Researcher: The target is the cytotoxic translational repressor of a toxin-antitoxin stability system from Desulfovibrionaceae.

Target sequence: MTFSPKAKKQKTKLPARIAERLDALRIKIEATGPIQSNILHFGRLQGWPGETYHGHLNKGRPTYVVIWQVEKDSVQVVEVIYAGTHEKAPY

Starting minibinder: SPYYKLSKRERRLARKYMRVLMKDRRFRRALRKLLDHPKENDEDAWDTAVETILEILKADPSISEDEVSKVANEIHDQIVAEVDRLAA

A model of the two together, with the target as the first chain:
Amino acid sequence: MTFSPKAKKQKTKLPARIAERLDALRIKIEATGPIQSNILHFGRLQGWPGETYHGHLNKGRPTYVVIWQVEKDSVQVVEVIYAGTHEKAPY
Amino acid sequence: SPYYKLSKRERRLARKYMRVLMKDRRFRRALRKLLDHPKENDEDAWDTAVETILEILKADPSISEDEVSKVANEIHDQIVAEVDRLAA
């Protein structure tokens, strides 16, 4: 699993505990694939290209969210394209 | 997203399991911390609350994985709304 250039920069700005949760999510996606129904508020983003998913990284405030995208026709290639607050999320 | 449309069954499950959770010692302890300090970002208490919700819902074999997700989101949203109300 990779991070887009934007998401890589966003990761460096996350609170340490949120960055740890993002790393844990990466491990889960690598182990079990892009469908993560046990993540709080997990879902597929309608109107986005391909298989684009999102979920919450924490349960309180401020709320941090992550958006990840599956490479066309390959569930083995997953890219994180956003990692930041819900307020600034591009949806 | 907090805008899941719940079925009648899922709304009933959320009410039932909120009552079950209010009798659970682990959940009550986490919830007390959240409600007593609504302006704090106590992610450990939040984590404990949500983990307990998921564990209790998953213990019921009659509840599908999709229902667990939707009901847990609803219960979490209700707690967030109460914490927000107390923080205002």
């Amino acid at each position: 699993m990779t991070f887009s250039p934007k998401a890589k920069k966003q990761k460096t700005k996350l609170p340490a505990r949120i960055a740890e949760r993002l790393d844990a999510l990466r491990i889960k996606i690598e182990a079990t694939g892009p469908i993560q129904s046990n993540i709080l508020h997990f879902g597929r983003l309608q109107g986005w290209p391909g298989e684009t998913y999102h979920g919450h990284l924490n349960k309180g405030r401020p709320t941090y969210v992550v958006i990840w995208q599956v490479e066309k026709d390959s569930v083995q290639v997953v890219e994180v394209i956003y990692a930041g607050t819900h307020e600034k999320a591009p949806y | 997203s907090p805008y899941y449309k719940l079925s009648k069954r899922e709304r009933r499950l959320a009410r039932k399991y909120m009552r079950v959770l209010m009798k659970d010692r682990r959940f009550r302890r986490a919830l007390r911390k959240l409600l007593d300090h609504p302006k704090e970002n106590d992610e450990d208490a939040w984590d404990t609350a949500v983990e307990t919700i998921l564990e209790i819902l998953k213990a019921d074999p009659s509840i599908s994985e999709d229902e667990v997700s939707k009901v847990a989101n609803e219960i979490h949203d209700q707690i967030v709304a109460e914490v927000d109300r107390l923080a205002a």

Modeller: All structures and binding outcomes here are computed, not measured.

Researcher: The first mutant has Ser1Asn, in a binder loop with no stable target contact, and Val50Leu, in helix 3, where valine rests against target Lys59. Is it predicted to bind less well than our template, the starting design?

Modeller: Yes, far less well. No reliable pose emerges, and neither swap can be blamed individually.

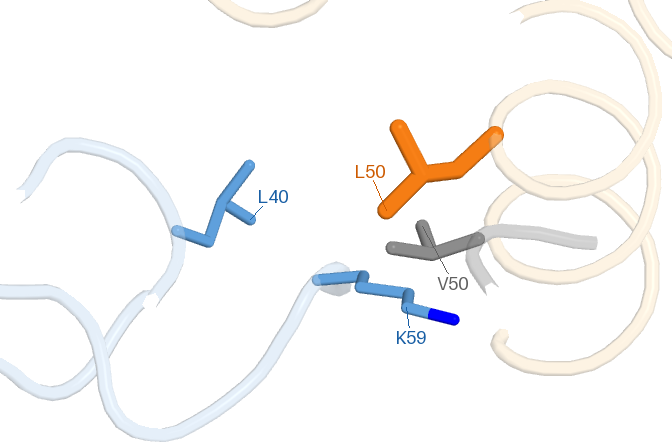
Val50Leu, with the old side chain gray, the new one orange, and target Leu40 and Lys59 blue. Here and below, any dashes link polar atoms that lie close in one sampled model; the description keeps to bonds found in a majority of the models.

Researcher: Asp47Glu alters a helix 3 residue that forms salt bridges with target Arg21 and Lys59, and Val50Asp replaces the valine against that lysine. True or false: the pair changes predicted binding very little.

Modeller: False; it deteriorates, and the pose is uncertain. Glutamate may overreach the salt bridges, or charge may be unwelcome where valine packed.

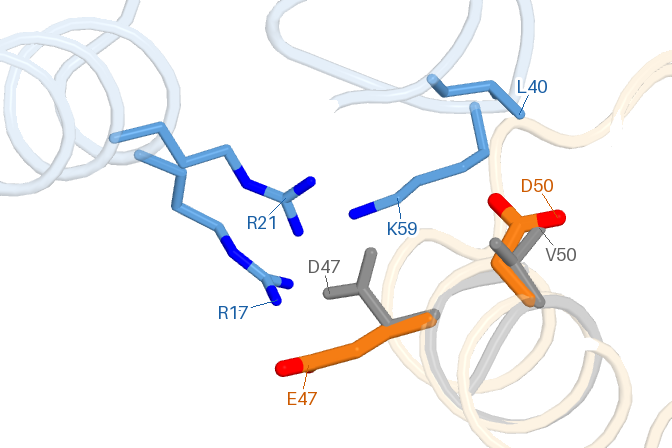
Asp47Glu and Val50Asp laid onto the template's pose, with target Arg17, Arg21, Leu40 and Lys59.

Researcher: Tyr4Thr changes a loop residue with no lasting target contact, and Asp44Tyr a helix 3 residue that grazes target Arg17. True or false: together they would favor binding.

Modeller: False; predicted binding is about the same, so the template stays. Neither new residue holds a target contact, which probably explains it.

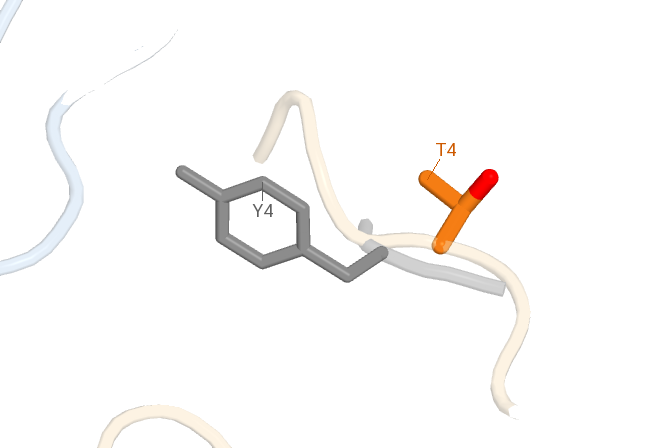
Tyr4Thr, with the old binder laid onto the new pose and no target residue close enough to draw.

Researcher: Next come Glu43Thr and Asp77Phe. Glu43, in helix 3, hydrogen-bonds to target Asn58 and the backbone of Lys59 and Gly60; Asp77, in helix 4, bonds to target His41. Is this mutant expected to bind less well?

Modeller: Yes, less well, with no trustworthy placement. Threonine is probably too short for glutamate's bonds, and phenylalanine cannot replace aspartate's, so either could be responsible.

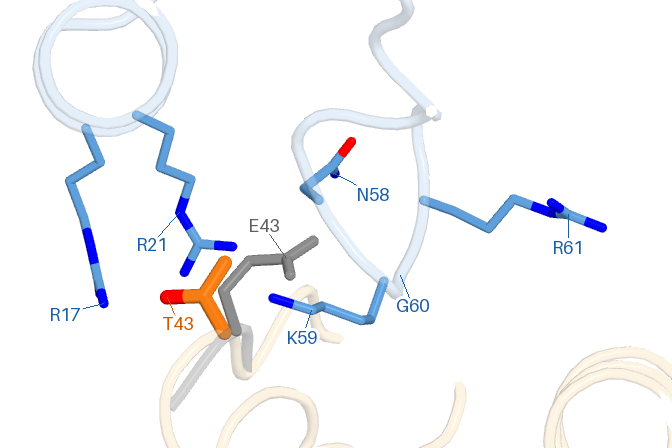
Glu43Thr laid onto the template's pose, with target Arg17, Arg21 and Asn58 through Arg61.

Researcher: True or false: Asp44Glu, lengthening the residue that brushes target Arg17, changes binding very little.

Modeller: False; modelled binding deteriorates and the pose is unresolved. So marginal a contact doesn't explain the loss.

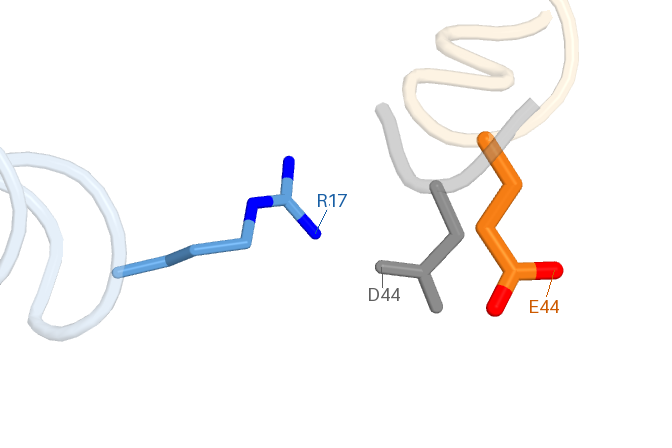
Asp44Glu beside target Arg17.

Researcher: Asn73, in helix 4, lies against target His41 and hydrogen-bonds to its backbone. True or false: Asn73Tyr would favor binding.

Modeller: False; it is predicted to disfavor binding strongly. There is no dependable pose, but a bulky ring may not fit so near the target's backbone.

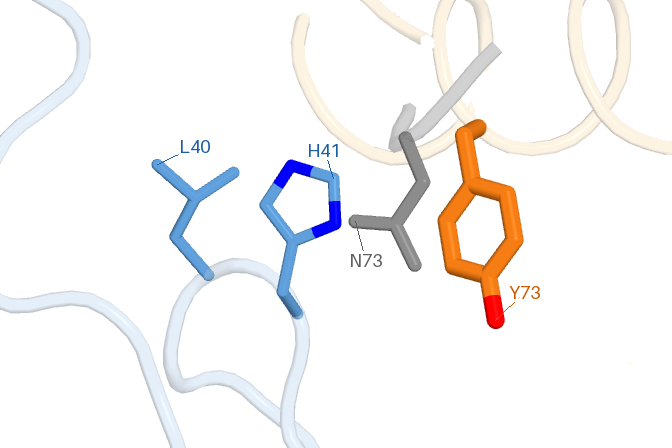
Asn73Tyr with target Leu40 and His41.

Researcher: Lys58His changes the helix 3 residue that hydrogen-bonds to target Asn38, and Asn73Ser shortens the partner of target His41. Does this mutant bind less well in the prediction?

Modeller: Yes, less well. Its placement is too uncertain to show which bonds survive or which swap matters.

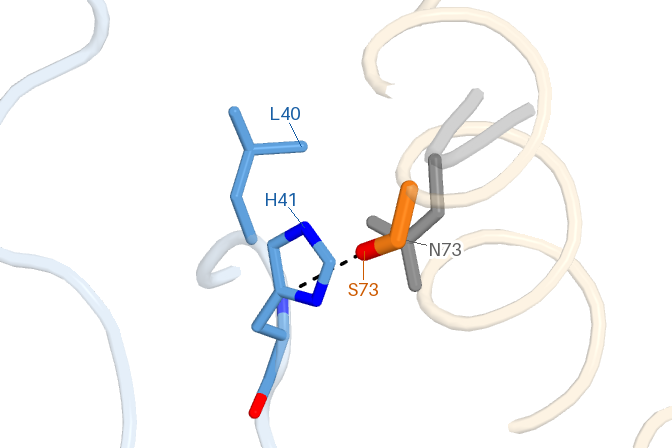
Asn73Ser with target Leu40 and His41.

Researcher: Ser1Asn, at the unengaged tip, now accompanies Lys58Tyr, at the bond to target Asn38. True or false: binding changes very little.

Modeller: False; computed binding deteriorates sharply, leaving no credible pose. Tyrosine may fit poorly there, though Ser1Asn could also contribute.

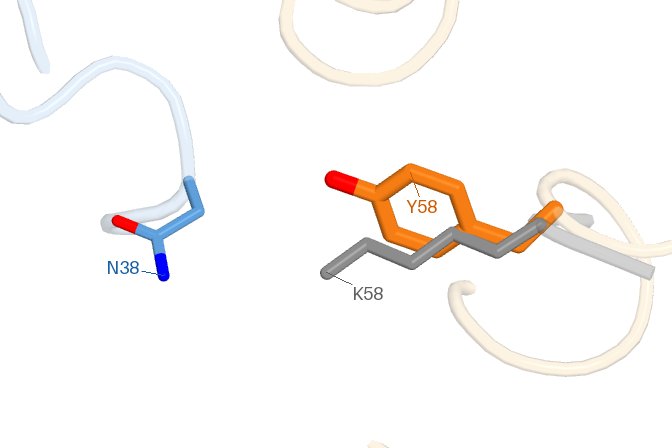
Lys58Tyr beside target Asn38.

Researcher: True or false: Asp44Gln, removing the charge that skims target Arg17, would favor binding.

Modeller: False; it is expected to disfavor binding, and the pose is unclear. Contacts don't explain why glutamine and glutamate hurt while tyrosine, alongside Tyr4Thr, is tolerated.

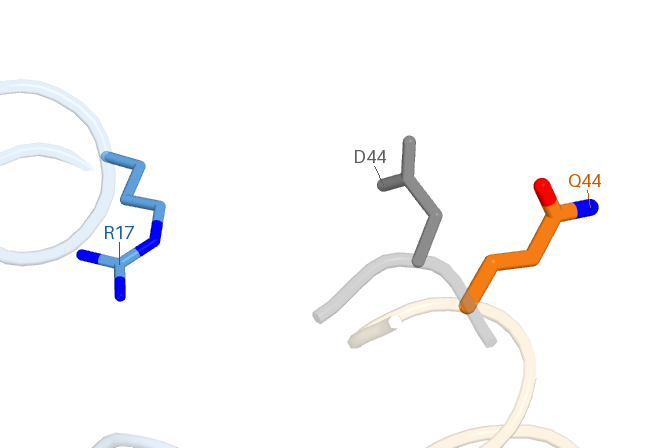
Asp44Gln beside target Arg17.

Researcher: Val50Phe and Lys58His alter the residues touching target Lys59 and Asn38, respectively. Is this mutant predicted to bind less well?

Modeller: No, far better, and it becomes the template. Phe50 nestles against target Leu40 as well as Lys59, while His58 keeps the bond to target Asn38. Binder Leu54 now touches that asparagine, and binder Ser69 bonds to the backbone of target Ser37. Some contacts go, including binder His76's hydrogen bonds to target His41 and Lys59. The phenyl ring plausibly covers more nonpolar surface on the leucine and the lysine's stalk, but neither swap is isolated.

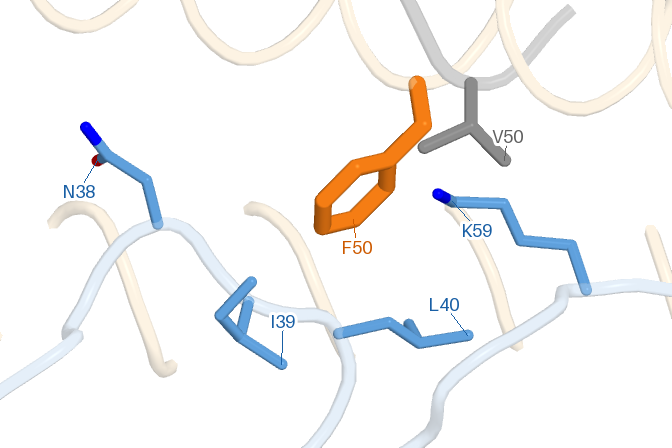
Val50Phe with target Asn38, Ile39, Leu40 and Lys59.

Researcher: Glu43Gln neutralizes the residue gripping the target's Asn58 to Gly60 loop. True or false: compared with the new template, binding changes very little.

Modeller: False; predicted binding falls steeply. Gln43 retains the backbone bond to target Lys59 and leans on Arg17, but loses Asn58 and Gly60. An amide trades one acceptor oxygen for a donor group, which probably breaks the network.

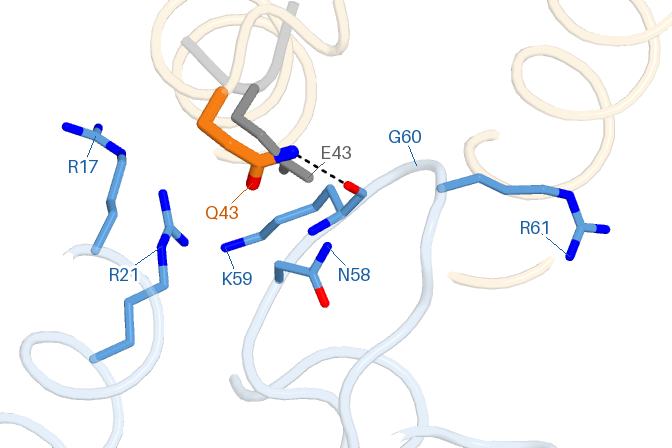
Glu43Gln with target Arg17, Arg21 and Asn58 through Arg61.

Researcher: True or false: Glu43His, replacing that same loop-gripping glutamate, would favor binding.

Modeller: False; modelled binding is much weaker, with no settled pose. A ring probably cannot reproduce the carboxylate's hydrogen bonds.

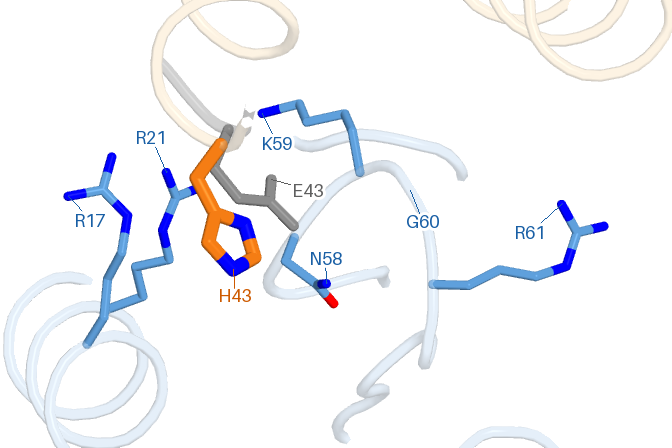
Glu43His with target Arg17, Arg21 and Asn58 through Arg61.

Researcher: Glu43Asp shortens that glutamate, and His58Ser shrinks the partner of target Asn38. Is the mutant expected to bind less well?

Modeller: Yes, far less well. Asp43 leaves the loop for a salt bridge with target Arg17, and Ser58 has no persistent contact. Both seem too short for the original bonds, though their effects can't be separated.

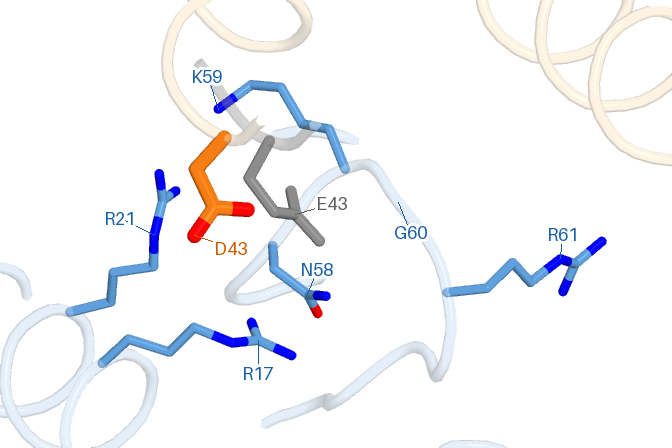
Glu43Asp with target Arg17, Arg21 and Asn58 through Arg61.

Researcher: True or false: Asn73Ser alone, at the contact with target His41, changes binding very little.

Modeller: False; predicted binding improves, making this the template. Serine preserves both the packing and the backbone bond. Binder Phe50 reaches target Ile39, while binder Ser69 and His76 gain bonds to the target backbone at Phe42 and Lys59, respectively. A smaller residue may let helix 4 settle better. The same swap loses when paired with Lys58His in the starting design, so its value seems to depend on context, notably Phe50.

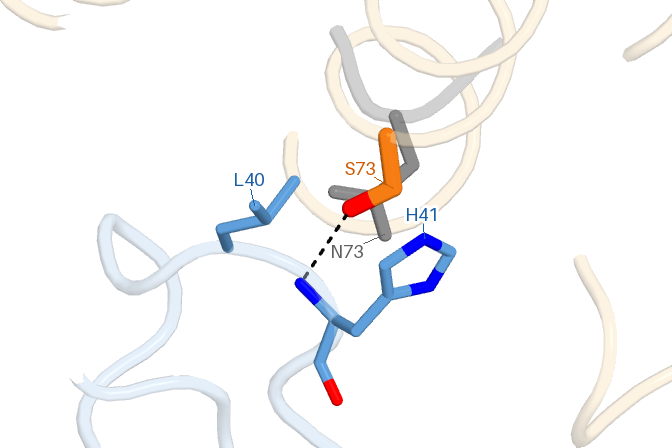
Asn73Ser with target Leu40 and His41.

Researcher: His76, in helix 4, sits against target Leu40 and Lys59 and bonds to the lysine's backbone. True or false: His76Tyr would favor binding.

Modeller: False; it is predicted to disfavor binding. Tyrosine keeps the packing but not the bond. Binder Glu43 trades its backbone bonds for a salt bridge with target Arg17, and binder Ser69 loses its bond to target Ser37. The larger ring may nudge the interface out of register.

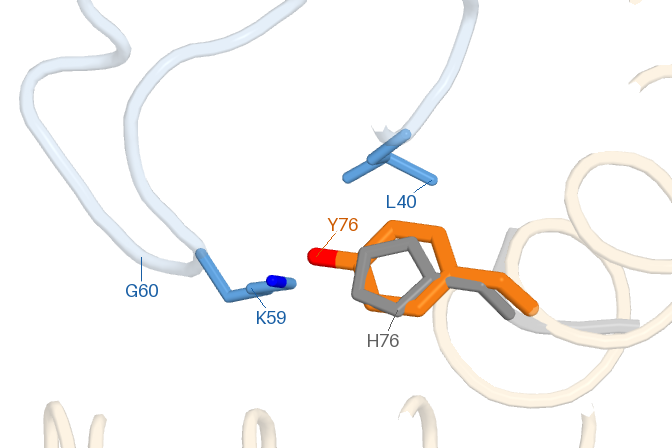
His76Tyr with target Leu40, Lys59 and Gly60.

Researcher: Trp46, in helix 3, lies over target Lys59 and Gly60. Does the Trp46Tyr mutant bind less well in the model?

Modeller: No, better, and it becomes the template. Tyrosine covers the same residues, while binder Phe50 loses touch with target Ile39. A smaller ring may suit this loop, but the contacts don't explain the gain.

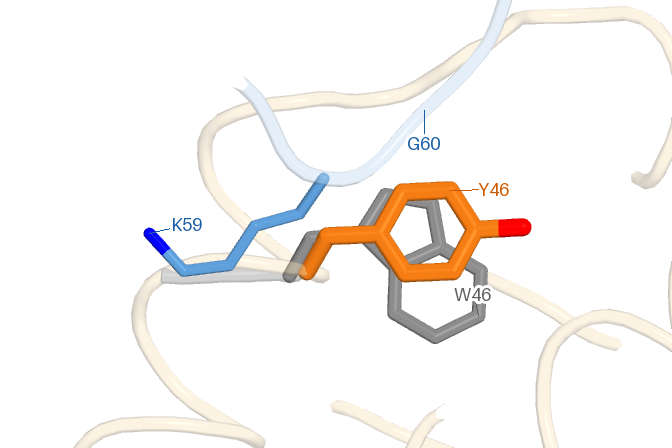
Trp46Tyr with target Lys59 and Gly60.

Researcher: On this template, His76 still touches target Leu40 and Lys59 and makes its backbone bond. True or false: His76Tyr now changes binding very little.

Modeller: False; computed binding deteriorates. Tyrosine again packs without the bond, and binder Glu43 again loses its bonds to the target backbone, suggesting that these two positions work together.

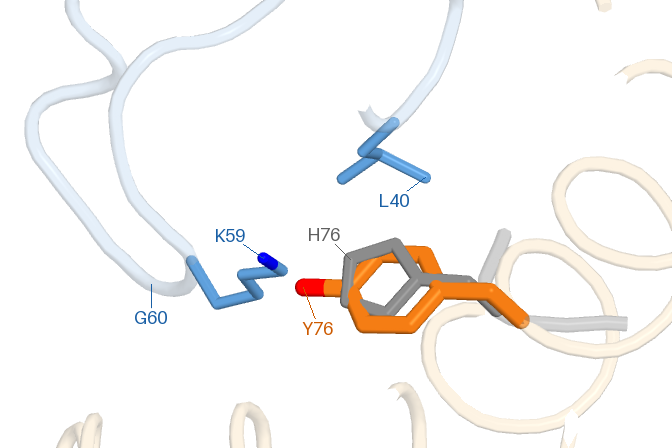
His76Tyr with target Leu40, Lys59 and Gly60.

Researcher: Which design is best overall?

Modeller: The one carrying Trp46Tyr, Val50Phe, Lys58His and Asn73Ser. It is predicted to bind far better than the start, with a confidently modelled interface.

Final sequence: SPYYKLSKRERRLARKYMRVLMKDRRFRRALRKLLDHPKENDEDAYDTAFETILEILHADPSISEDEVSKVASEIHDQIVAEVDRLAA

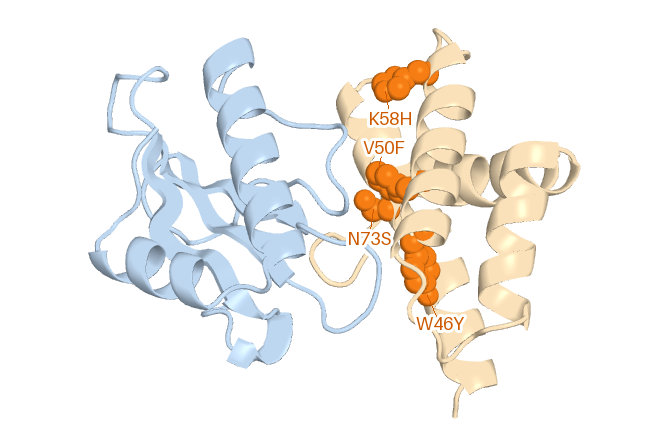
The final complex, with the target pale blue, the binder pale orange and the changed side chains as orange spheres.

Researcher: What does this target want from a binder?

Modeller: The predictions favor holding two target loops, Ser37 to Gly43 and Asn58 to Arg61. At the latter, binder position 43 needs glutamate, apparently for both its reach and its carboxylate. Binder Tyr46, Phe50 and His76 surround target Lys59 with rings, the last two also touching target Leu40. Binder acids complement the positive charges: Asp47 pairs with target Arg21 and Lys59, and Asp84 with target Arg61.

Along the other loop, the favored design has a small polar Ser73 and an acidic Asp77 at target His41, Leu54 and the hydrogen-bonding His58 at target Asn38, and Ser69 at target Ser37. In the final model, binder Tyr3 also lies against target His41, His54, His56 and Tyr91, and binder Tyr4 against target Gly43, though no swap tests them in that setting.

The predictions argue against replacing binder Glu43, putting tyrosine at 73 or 76, or putting glutamate or glutamine at 44. They favor aromatic packing that leaves the hydrogen bonds from Glu43 to the target's backbone intact.